A glutamate on a strand of the target, a DUF3006 domain-containing protein from Bacillaceae, is met by both chains of the starting antibody Fv. More acidic residues lie nearby, along with a histidine and nonpolar strand side chains.

Target sequence: MLGVLDRIEDNKHAVILIEELNEELIIAKEKLPEGSNVHTYFNLVQGEDGKLTIHSINEKATQEAEQQTSDIMAKLRAKKTGSKFKKK

Starting design: VH: EVQLVQSGAEVKKPGSSVKVSCKASGGIDDEGRLSWVRQAPGQGLEWMGGIIPVLDRVNYAQKFQGRVTITADESTSTAYMELSSLRSEDTAVYYCARYGSLSSAGASVSWGQGTLVTVSS VL: NFMLTQPHSVSESPGKTVTISCTRSSGSTRRPSVYWYQQRPGSAPTTVIYRHNQRQSGVPDRFSGSIDSSSNSASLTISGLKTEDEADYYCQSSVGAYSGHVFGGGTKLTVL

Predicted complex (target, then binder):
Amino acid sequence: MLGVLDRIEDNKHAVILIEELNEELIIAKEKLPEGSNVHTYFNLVQGEDGKLTIHSINEKATQEAEQQTSDIMAKLRAKKTGSKFKKK
Amino acid sequence: EVQLVQSGAEVKKPGSSVKVSCKASGGIDDEGRLSWVRQAPGQGLEWMGGIIPVLDRVNYAQKFQGRVTITADESTSTAYMELSSLRSEDTAVYYCARYGSLSSAGASVSWGQGTLVTVSS
Amino acid sequence: NFMLTQPHSVSESPGKTVTISCTRSSGSTRRPSVYWYQQRPGSAPTTVIYRHNQRQSGVPDRFSGSIDSSSNSASLTISGLKTEDEADYYCQSSVGAYSGHVFGGGTKLTVL
């Protein structure tokens, strides 16, 4: 199950969005894995007791989301310059 | 299991305000959530708004925006819902419901006993 | 925003199985958490199912919840029906950030 770090509130609580469930996982920021940033994606696991925990950072999902944003920005910059040979 | 105890029934005149309390036996500072839901006579359940006490974050249903205020006092483990500019169609039973944190084992949903608010013209 | 549609009423005999549907009005690949509540006349709601298929403490295992993404629906299934199961049943789901909620219109279960 995939979650994304949306924000850290008051330097205390991490808000993780779970788009699949349309729910928010709220935890103390200290429970975030090292290397977590806003927009980092996580692999979440649900135990037999229903508890959701962060298993690991999903590097692939994080990189794919960053690449999609960079591609959108590149297309916007190409439109502003009016370059026709940048068209695919 | 968390128990929710609400304040007693109230009779109000149109144009006045009502403030309903909801006390949680297990506290409200555990990254859980609390919602306010009402039920008019013979009708279904209607969500009014909710609060995440540790974030002091409130969300209101559009229908009630501007008339409803939801607050929490973590020191007394009590949440409040205040509805202003009361009309006869606001006659309903008002419930609080607490959603346990998703990071907690056995995260459950508990309901208060309900508070009847009667608005008579 | 979306609506949750439930059948107005369902009925079945004691010992049988009934399924109550909860259908989302818009097509989506998302599967919001679905909760199920039981309400007897004159009483507060009680929770049966939280987060799709998790039973609330004290709820018998003859109650179960499921999701069908292909039809944008959730179901509450009650096997071994008892007369005490006669009540109104509501589904509820989240709408957007910070736990906006939508309730279904409710289903009256009659146990004949």

Antibody residues are marked HC (heavy chain) or LC (light chain), unmarked residues belong to the target, and numbering is sequential along each chain. All structures and outcomes reflect a computed view of the interface, not laboratory measurement.

At the start, that glutamate, Glu23, forms a salt bridge with HC Arg33 and hydrogen bonds with LC Ser33, LC Tyr35 and LC Ser94. Each candidate is built from and compared with the baseline, the best design so far, and its swaps are kept only if it ranks higher.

Candidate 1 combines HC p.Val54Gln with LC p.Arg31His and ranks lower. In the baseline, HC Val54 rests against His13 and LC Arg31 forms a salt bridge with Glu20. A shorter, mostly neutral histidine would probably lose that bridge, but the candidate cannot be placed reliably, and neither swap is isolated.

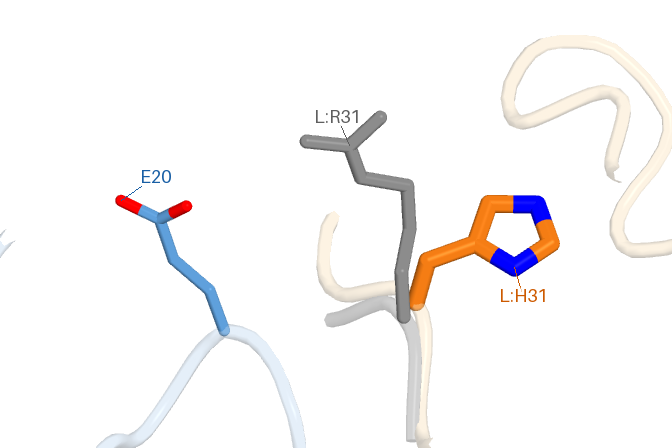
LC p.Arg31His is shown with target Glu20, with the old side chain gray, the new one orange and the target blue. These views use one predicted model apiece and draw its polar contacts as dashes; the description keeps to bonds found in a majority of the models.

Candidate 2, HC p.Leu102Lys, is predicted to be deleterious. The leucine, in CDR-H3, lies against Glu23 and Leu52 and shares a backbone hydrogen bond with the latter. The lysine's position is uncertain, but a charge plausibly suits the nonpolar Leu52 contact poorly, even with an acid nearby.

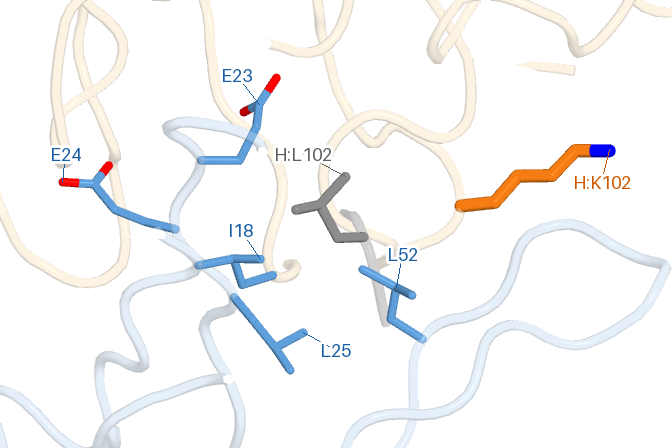
HC p.Leu102Lys is overlaid on the baseline pose near target Glu23, Leu25 and Leu52.

With HC p.Ser101Glu and LC p.Ala97Lys, candidate 3 ranks worse. The original small residues only graze Ile26 and Glu24, respectively. Both replacements are long and charged, but no dependable arrangement emerges, and the contacts do not explain the decline.

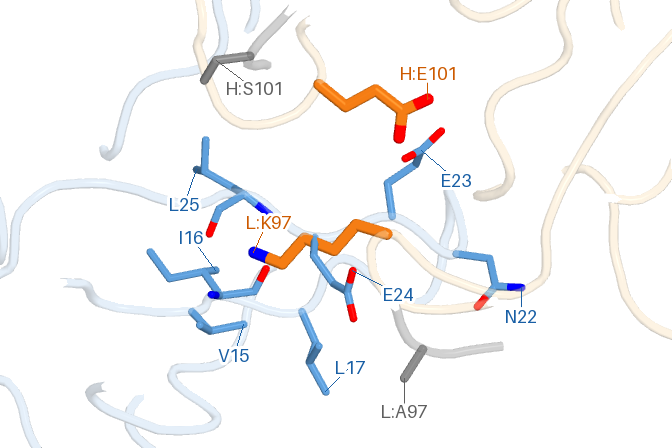
HC p.Ser101Glu and LC p.Ala97Lys are overlaid on the baseline pose near target Asn22, Glu23 and Glu24.

Candidate 4 pairs HC p.Leu55Phe with LC p.Tyr98Lys, a combination expected to hurt. HC Leu55 touches Glu9, His13 and Ile26, while LC Tyr98 hydrogen-bonds to Arg7, Glu9 and, through its backbone, Glu24. The variant's geometry is unresolved, so the loss cannot be assigned to either swap.

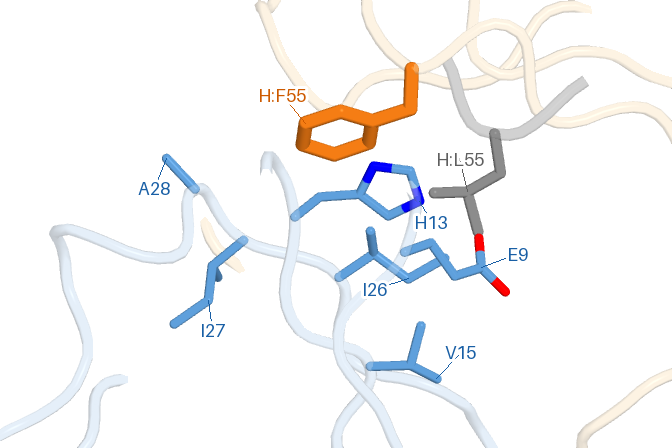
HC p.Leu55Phe appears with target Glu9, His13, Val15 and Ile26.

HC p.Ser103Thr and LC p.Gly96Ala give candidate 5, which ranks lower. The serine lightly brushes Leu25 to Ile27, Lys51 and Leu52, and the glycine skims Asn22. Added methyl groups might crowd or reshape these loops, although without a trustworthy structure this is conjecture.

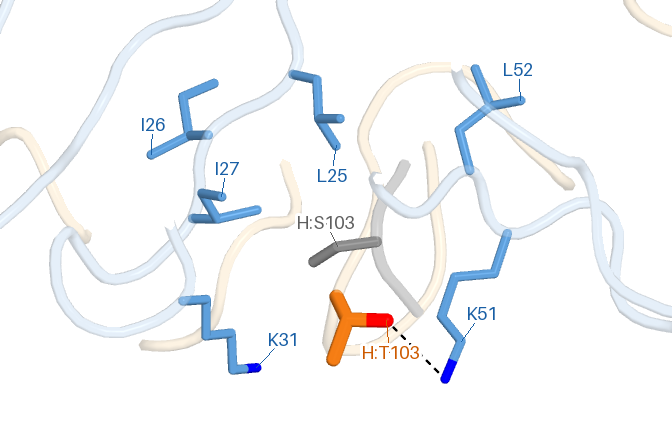
HC p.Ser103Thr is drawn among target Leu25, Ile26, Ile27 and Leu52.

Candidate 6, carrying LC p.Ser33Gln and LC p.Tyr98Gln, ranks far worse. LC Ser33 hydrogen-bonds to Glu23 while its backbone pairs with that of Leu21, an approach that may be too close for glutamine. The tyrosine that reaches Arg7 and Glu9 is removed too. The new complex is too uncertain to show which matters more.

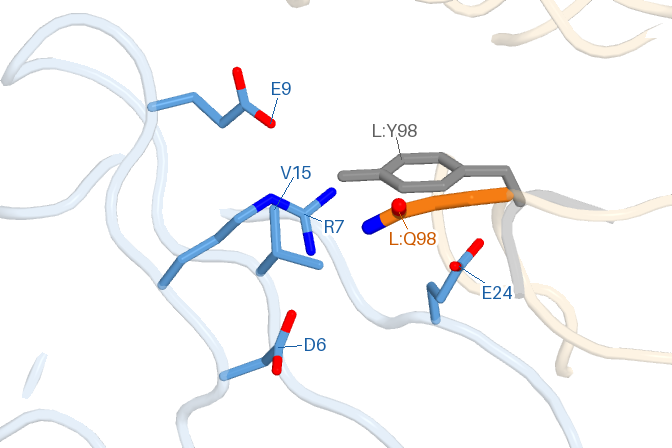
LC p.Tyr98Gln is overlaid on the baseline pose beside target Arg7, Glu9 and Glu24.

In candidate 7, HC p.Ser101Lys is expected to hurt. The serine makes only marginal contact with Ile26, and the lysine cannot be located with confidence. Candidates with either charge here rank lower, which suggests a need for a small residue, though only lysine is tested alone.

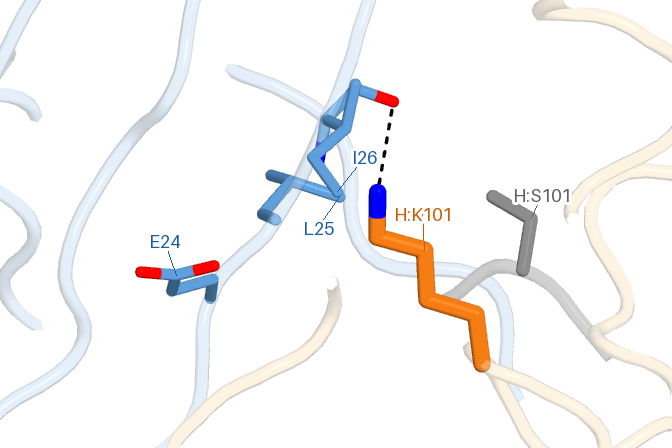
HC p.Ser101Lys is shown with target Glu24, Leu25 and Ile26.

Candidate 8, HC p.Glu31Tyr, ranks higher. The CDR-H1 glutamate touches only Ile26, whereas the tyrosine hydrogen-bonds to His13 and lies across His13, Ile26 and Ile27. A ring with a polar tip probably suits this mixed surface better, and removing a negative charge may help against an acidic target. Although LC Ser94 loses its backbone hydrogen bond to Asn22, this becomes the baseline.

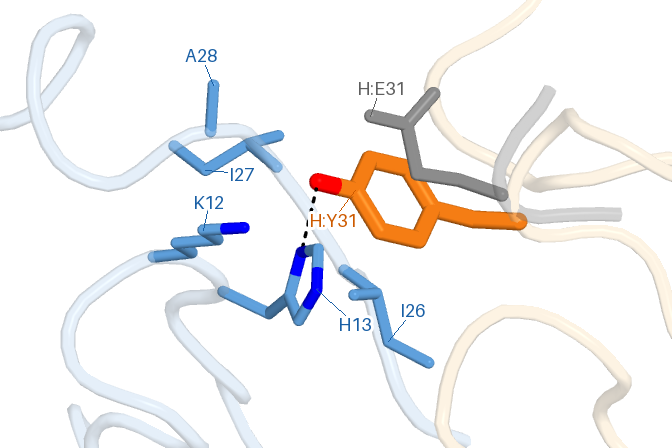
HC p.Glu31Tyr appears with target His13, Ile26, Ile27 and Ala28.

Together, HC p.Val54Tyr and LC p.Pro32Tyr are predicted to be neutral in candidate 9. HC Tyr54 meets His13 as the valine does, and LC Tyr32, like the proline, only skims Leu21 and Asn22. The rings find no new partners, while HC Leu55 loses contact with Glu9 and HC Gly106 loses its backbone bond to Asp49. Neither swap is kept.

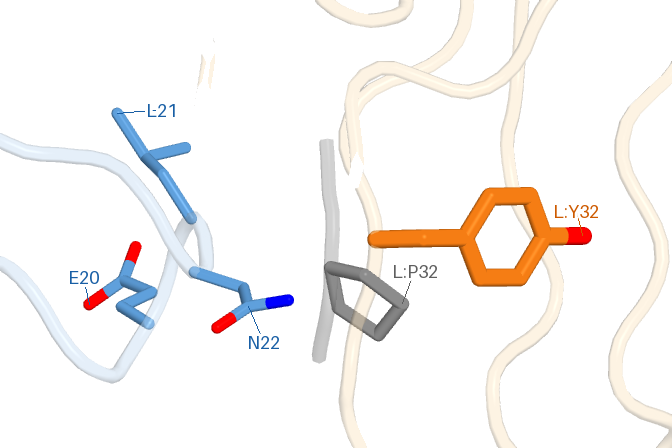
LC p.Pro32Tyr is drawn beside target Glu20, Leu21 and Asn22.

Candidate 10 introduces HC p.Gly106His and LC p.Ala97Arg and ranks about level with the baseline. The histidine keeps the glycine's backbone bond to Asp49 and adds packing and hydrogen bonding there. The arginine reaches Leu17 and forms a salt bridge with Glu19, where alanine hardly engages. The extra contacts bring no evident gain, perhaps because ordering and desolvating these side chains offsets them.

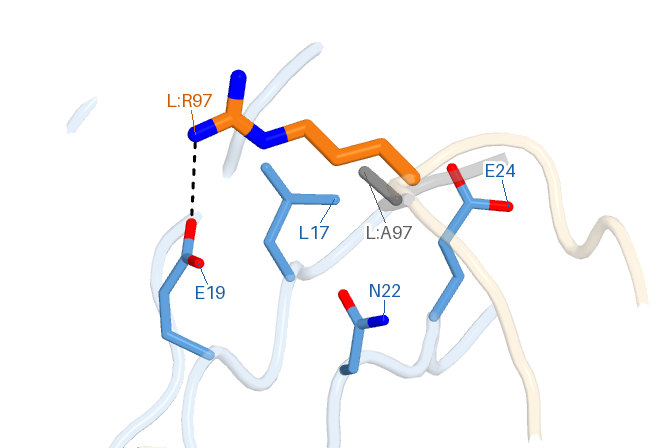
LC p.Ala97Arg is shown with target Leu17, Glu19, Asn22 and Glu24.

Candidate 11, with HC p.Tyr31His and LC p.Tyr98Phe, ranks lower. The first swap shrinks the ring covering His13, Ile26 and Ile27. The second removes the hydroxyl from a tyrosine that now hydrogen-bonds to Asp6 and Arg7. Reduced coverage is a plausible cause, but the swaps are confounded and the resulting placement is unreliable.

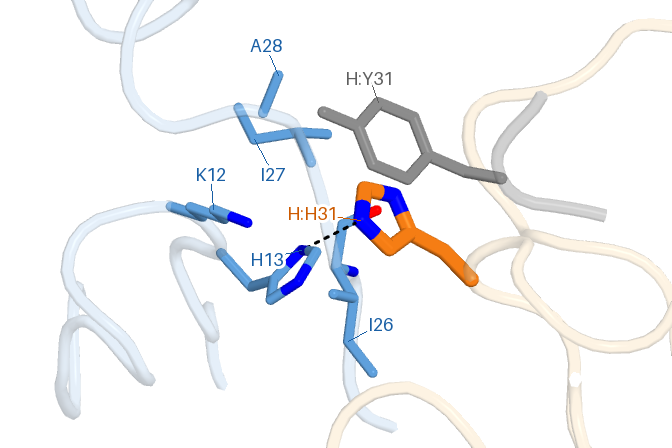
HC p.Tyr31His appears beside target His13, Ile26 and Ile27.

In candidate 12, LC p.Ser94Asn with LC p.Tyr98Lys is predicted to be beneficial. The serine now scarcely reaches Asn22 and Glu23, whereas the asparagine sits against Asn22, hydrogen-bonds to it through both backbone and side chain, and also bonds to Glu23. The lysine gives up the tyrosine's bonds to Asp6 and Arg7 without finding a stable partner, and LC Arg30 regains a salt bridge with Glu19. The amide's longer reach may explain the gain, but it is not tested alone. Both swaps enter the baseline.

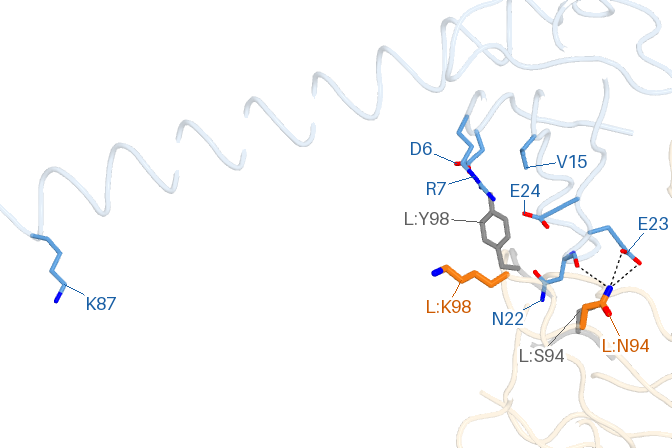
LC p.Ser94Asn and LC p.Tyr98Lys are drawn with target Asp6, Arg7, Asn22 and Glu23.

Candidate 13 combines HC p.Ser103Ile and LC p.Asn94Tyr and ranks far lower. The isoleucine trades a hydrogen bond to the Ile26 backbone for contact with Leu25 and Ile27. The tyrosine still bonds to Glu23 but loses the Asn22 network. Elsewhere, packing grows at Ala28 and Leu25, while CDR-H3 contacts with Asp49 and LC Arg30 packing against Glu19 disappear. Added bulk apparently fails to replace well-placed polar contacts.

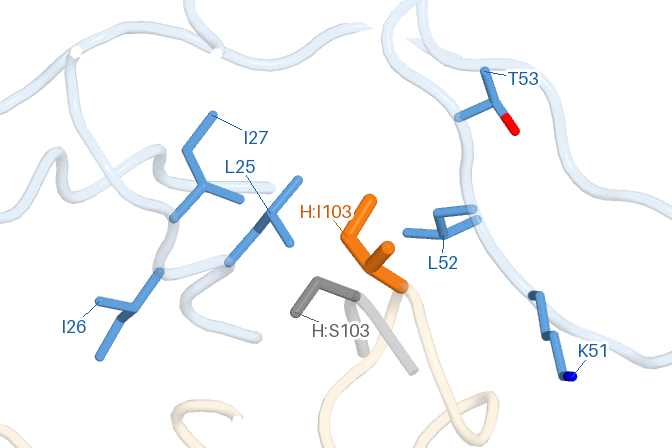
HC p.Ser103Ile is shown among target Leu25, Ile26, Ile27 and Leu52.

LC p.Arg31Trp, the swap in candidate 14, is predicted to be deleterious. The arginine holds Glu20 by a salt bridge and a backbone hydrogen bond, whereas tryptophan merely brushes Glu20 and Leu21. New links from HC Arg57 to Glu9 and from the LC Ala97 backbone to Asn22 do not compensate. This acidic helical segment seems to prefer a flexible cation.

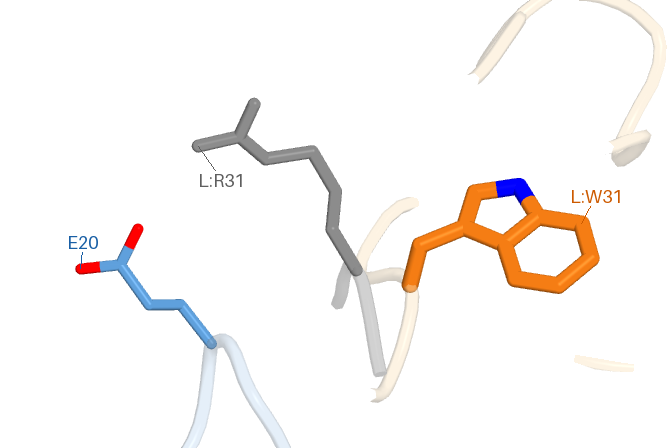
LC p.Arg31Trp appears with target Glu20.

Candidate 15, LC p.Ser99Arg, ranks worse. The serine has no persistent target contact, and the arginine leans against Glu24 without forming a salt bridge. That contact does not explain the decline, but it shows that a cation beside an acid need not pair with it.

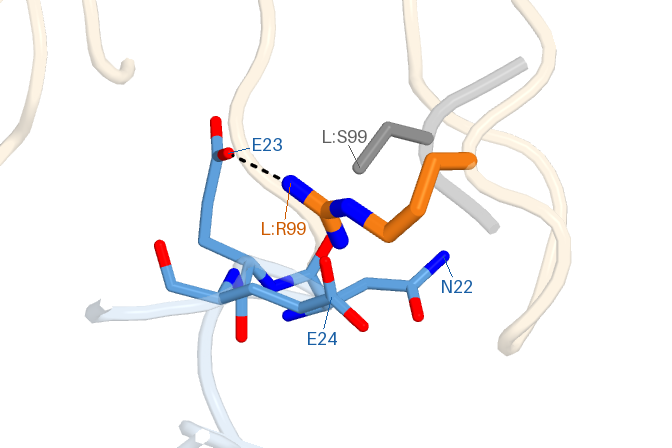
LC p.Ser99Arg is drawn near target Asn22, Glu23 and Glu24.

Candidate 16 carries HC p.Leu55Phe and LC p.Gln54Leu and ranks better. HC Leu55 by now touches only His13, while phenylalanine spans Glu9, His13, Val15 and Ile26. LC Leu54, like the glutamine, stays peripheral near Gln46. HC Ile52 gains contact with Ile26, HC Leu102 with Leu25, and LC Tyr50 bonds to the Asp49 backbone. In exchange, HC Ser103 loses its bond to Ile26, and HC Ala105 and HC Gly106 release Asp49. The broad ring plausibly fits these strands, though it is not isolated. HC Phe55 and LC Lys98 also occur together in the lower-ranked candidate 4, so context appears to matter. Both new swaps are kept.

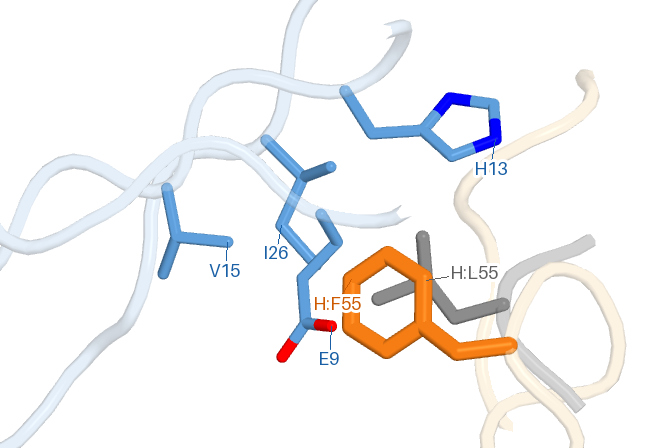
HC p.Leu55Phe is shown against target Glu9, His13, Val15 and Ile26.

Candidate 16 is the best design overall and ranks far higher than the start, with moderate confidence in its predicted interface. It carries HC p.Glu31Tyr, HC p.Leu55Phe, LC p.Gln54Leu, LC p.Ser94Asn and LC p.Tyr98Lys.

Final design: VH: EVQLVQSGAEVKKPGSSVKVSCKASGGIDDYGRLSWVRQAPGQGLEWMGGIIPVFDRVNYAQKFQGRVTITADESTSTAYMELSSLRSEDTAVYYCARYGSLSSAGASVSWGQGTLVTVSS VL: NFMLTQPHSVSESPGKTVTISCTRSSGSTRRPSVYWYQQRPGSAPTTVIYRHNLRQSGVPDRFSGSIDSSSNSASLTISGLKTEDEADYYCQSNVGAKSGHVFGGGTKLTVL

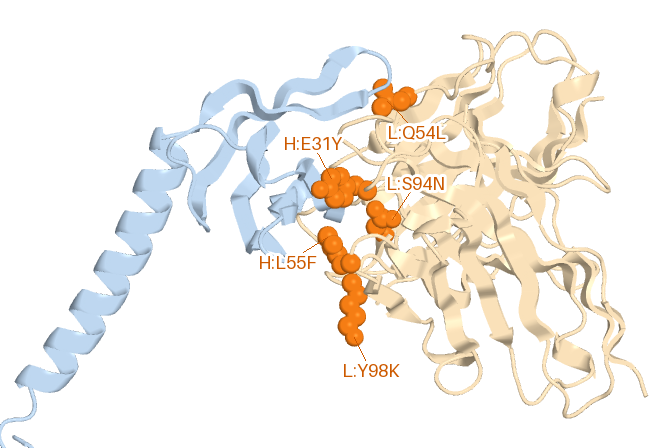
The whole final complex shows the target in pale blue and the binder in pale orange, with side chains that differ from the start as orange spheres.

Against this target, the predictions favor aromatic and nonpolar heavy-chain contacts alongside polar light-chain ones. The surface around His13 and Ile26 suits rings at HC 31 and, less certainly, HC 55, while Leu25 and Leu52 suit leucine at HC 102. Of the retained swaps, only HC p.Glu31Tyr is supported on its own. The stretch from Glu19 to Glu23 favors arginine at LC 31 and compact hydrogen-bonding residues, serine at LC 33 and asparagine at LC 94, with the unvaried LC Tyr35 also bonding to Glu23.

The predictions disfavor lysine at HC 101 or HC 102, tryptophan at LC 31 and arginine at LC 99, so positive charge is no general answer to this acidic surface. Bulky residues at LC 33, LC 94 and HC 103 also look risky, since they accompany the largest drops, although always with a second swap.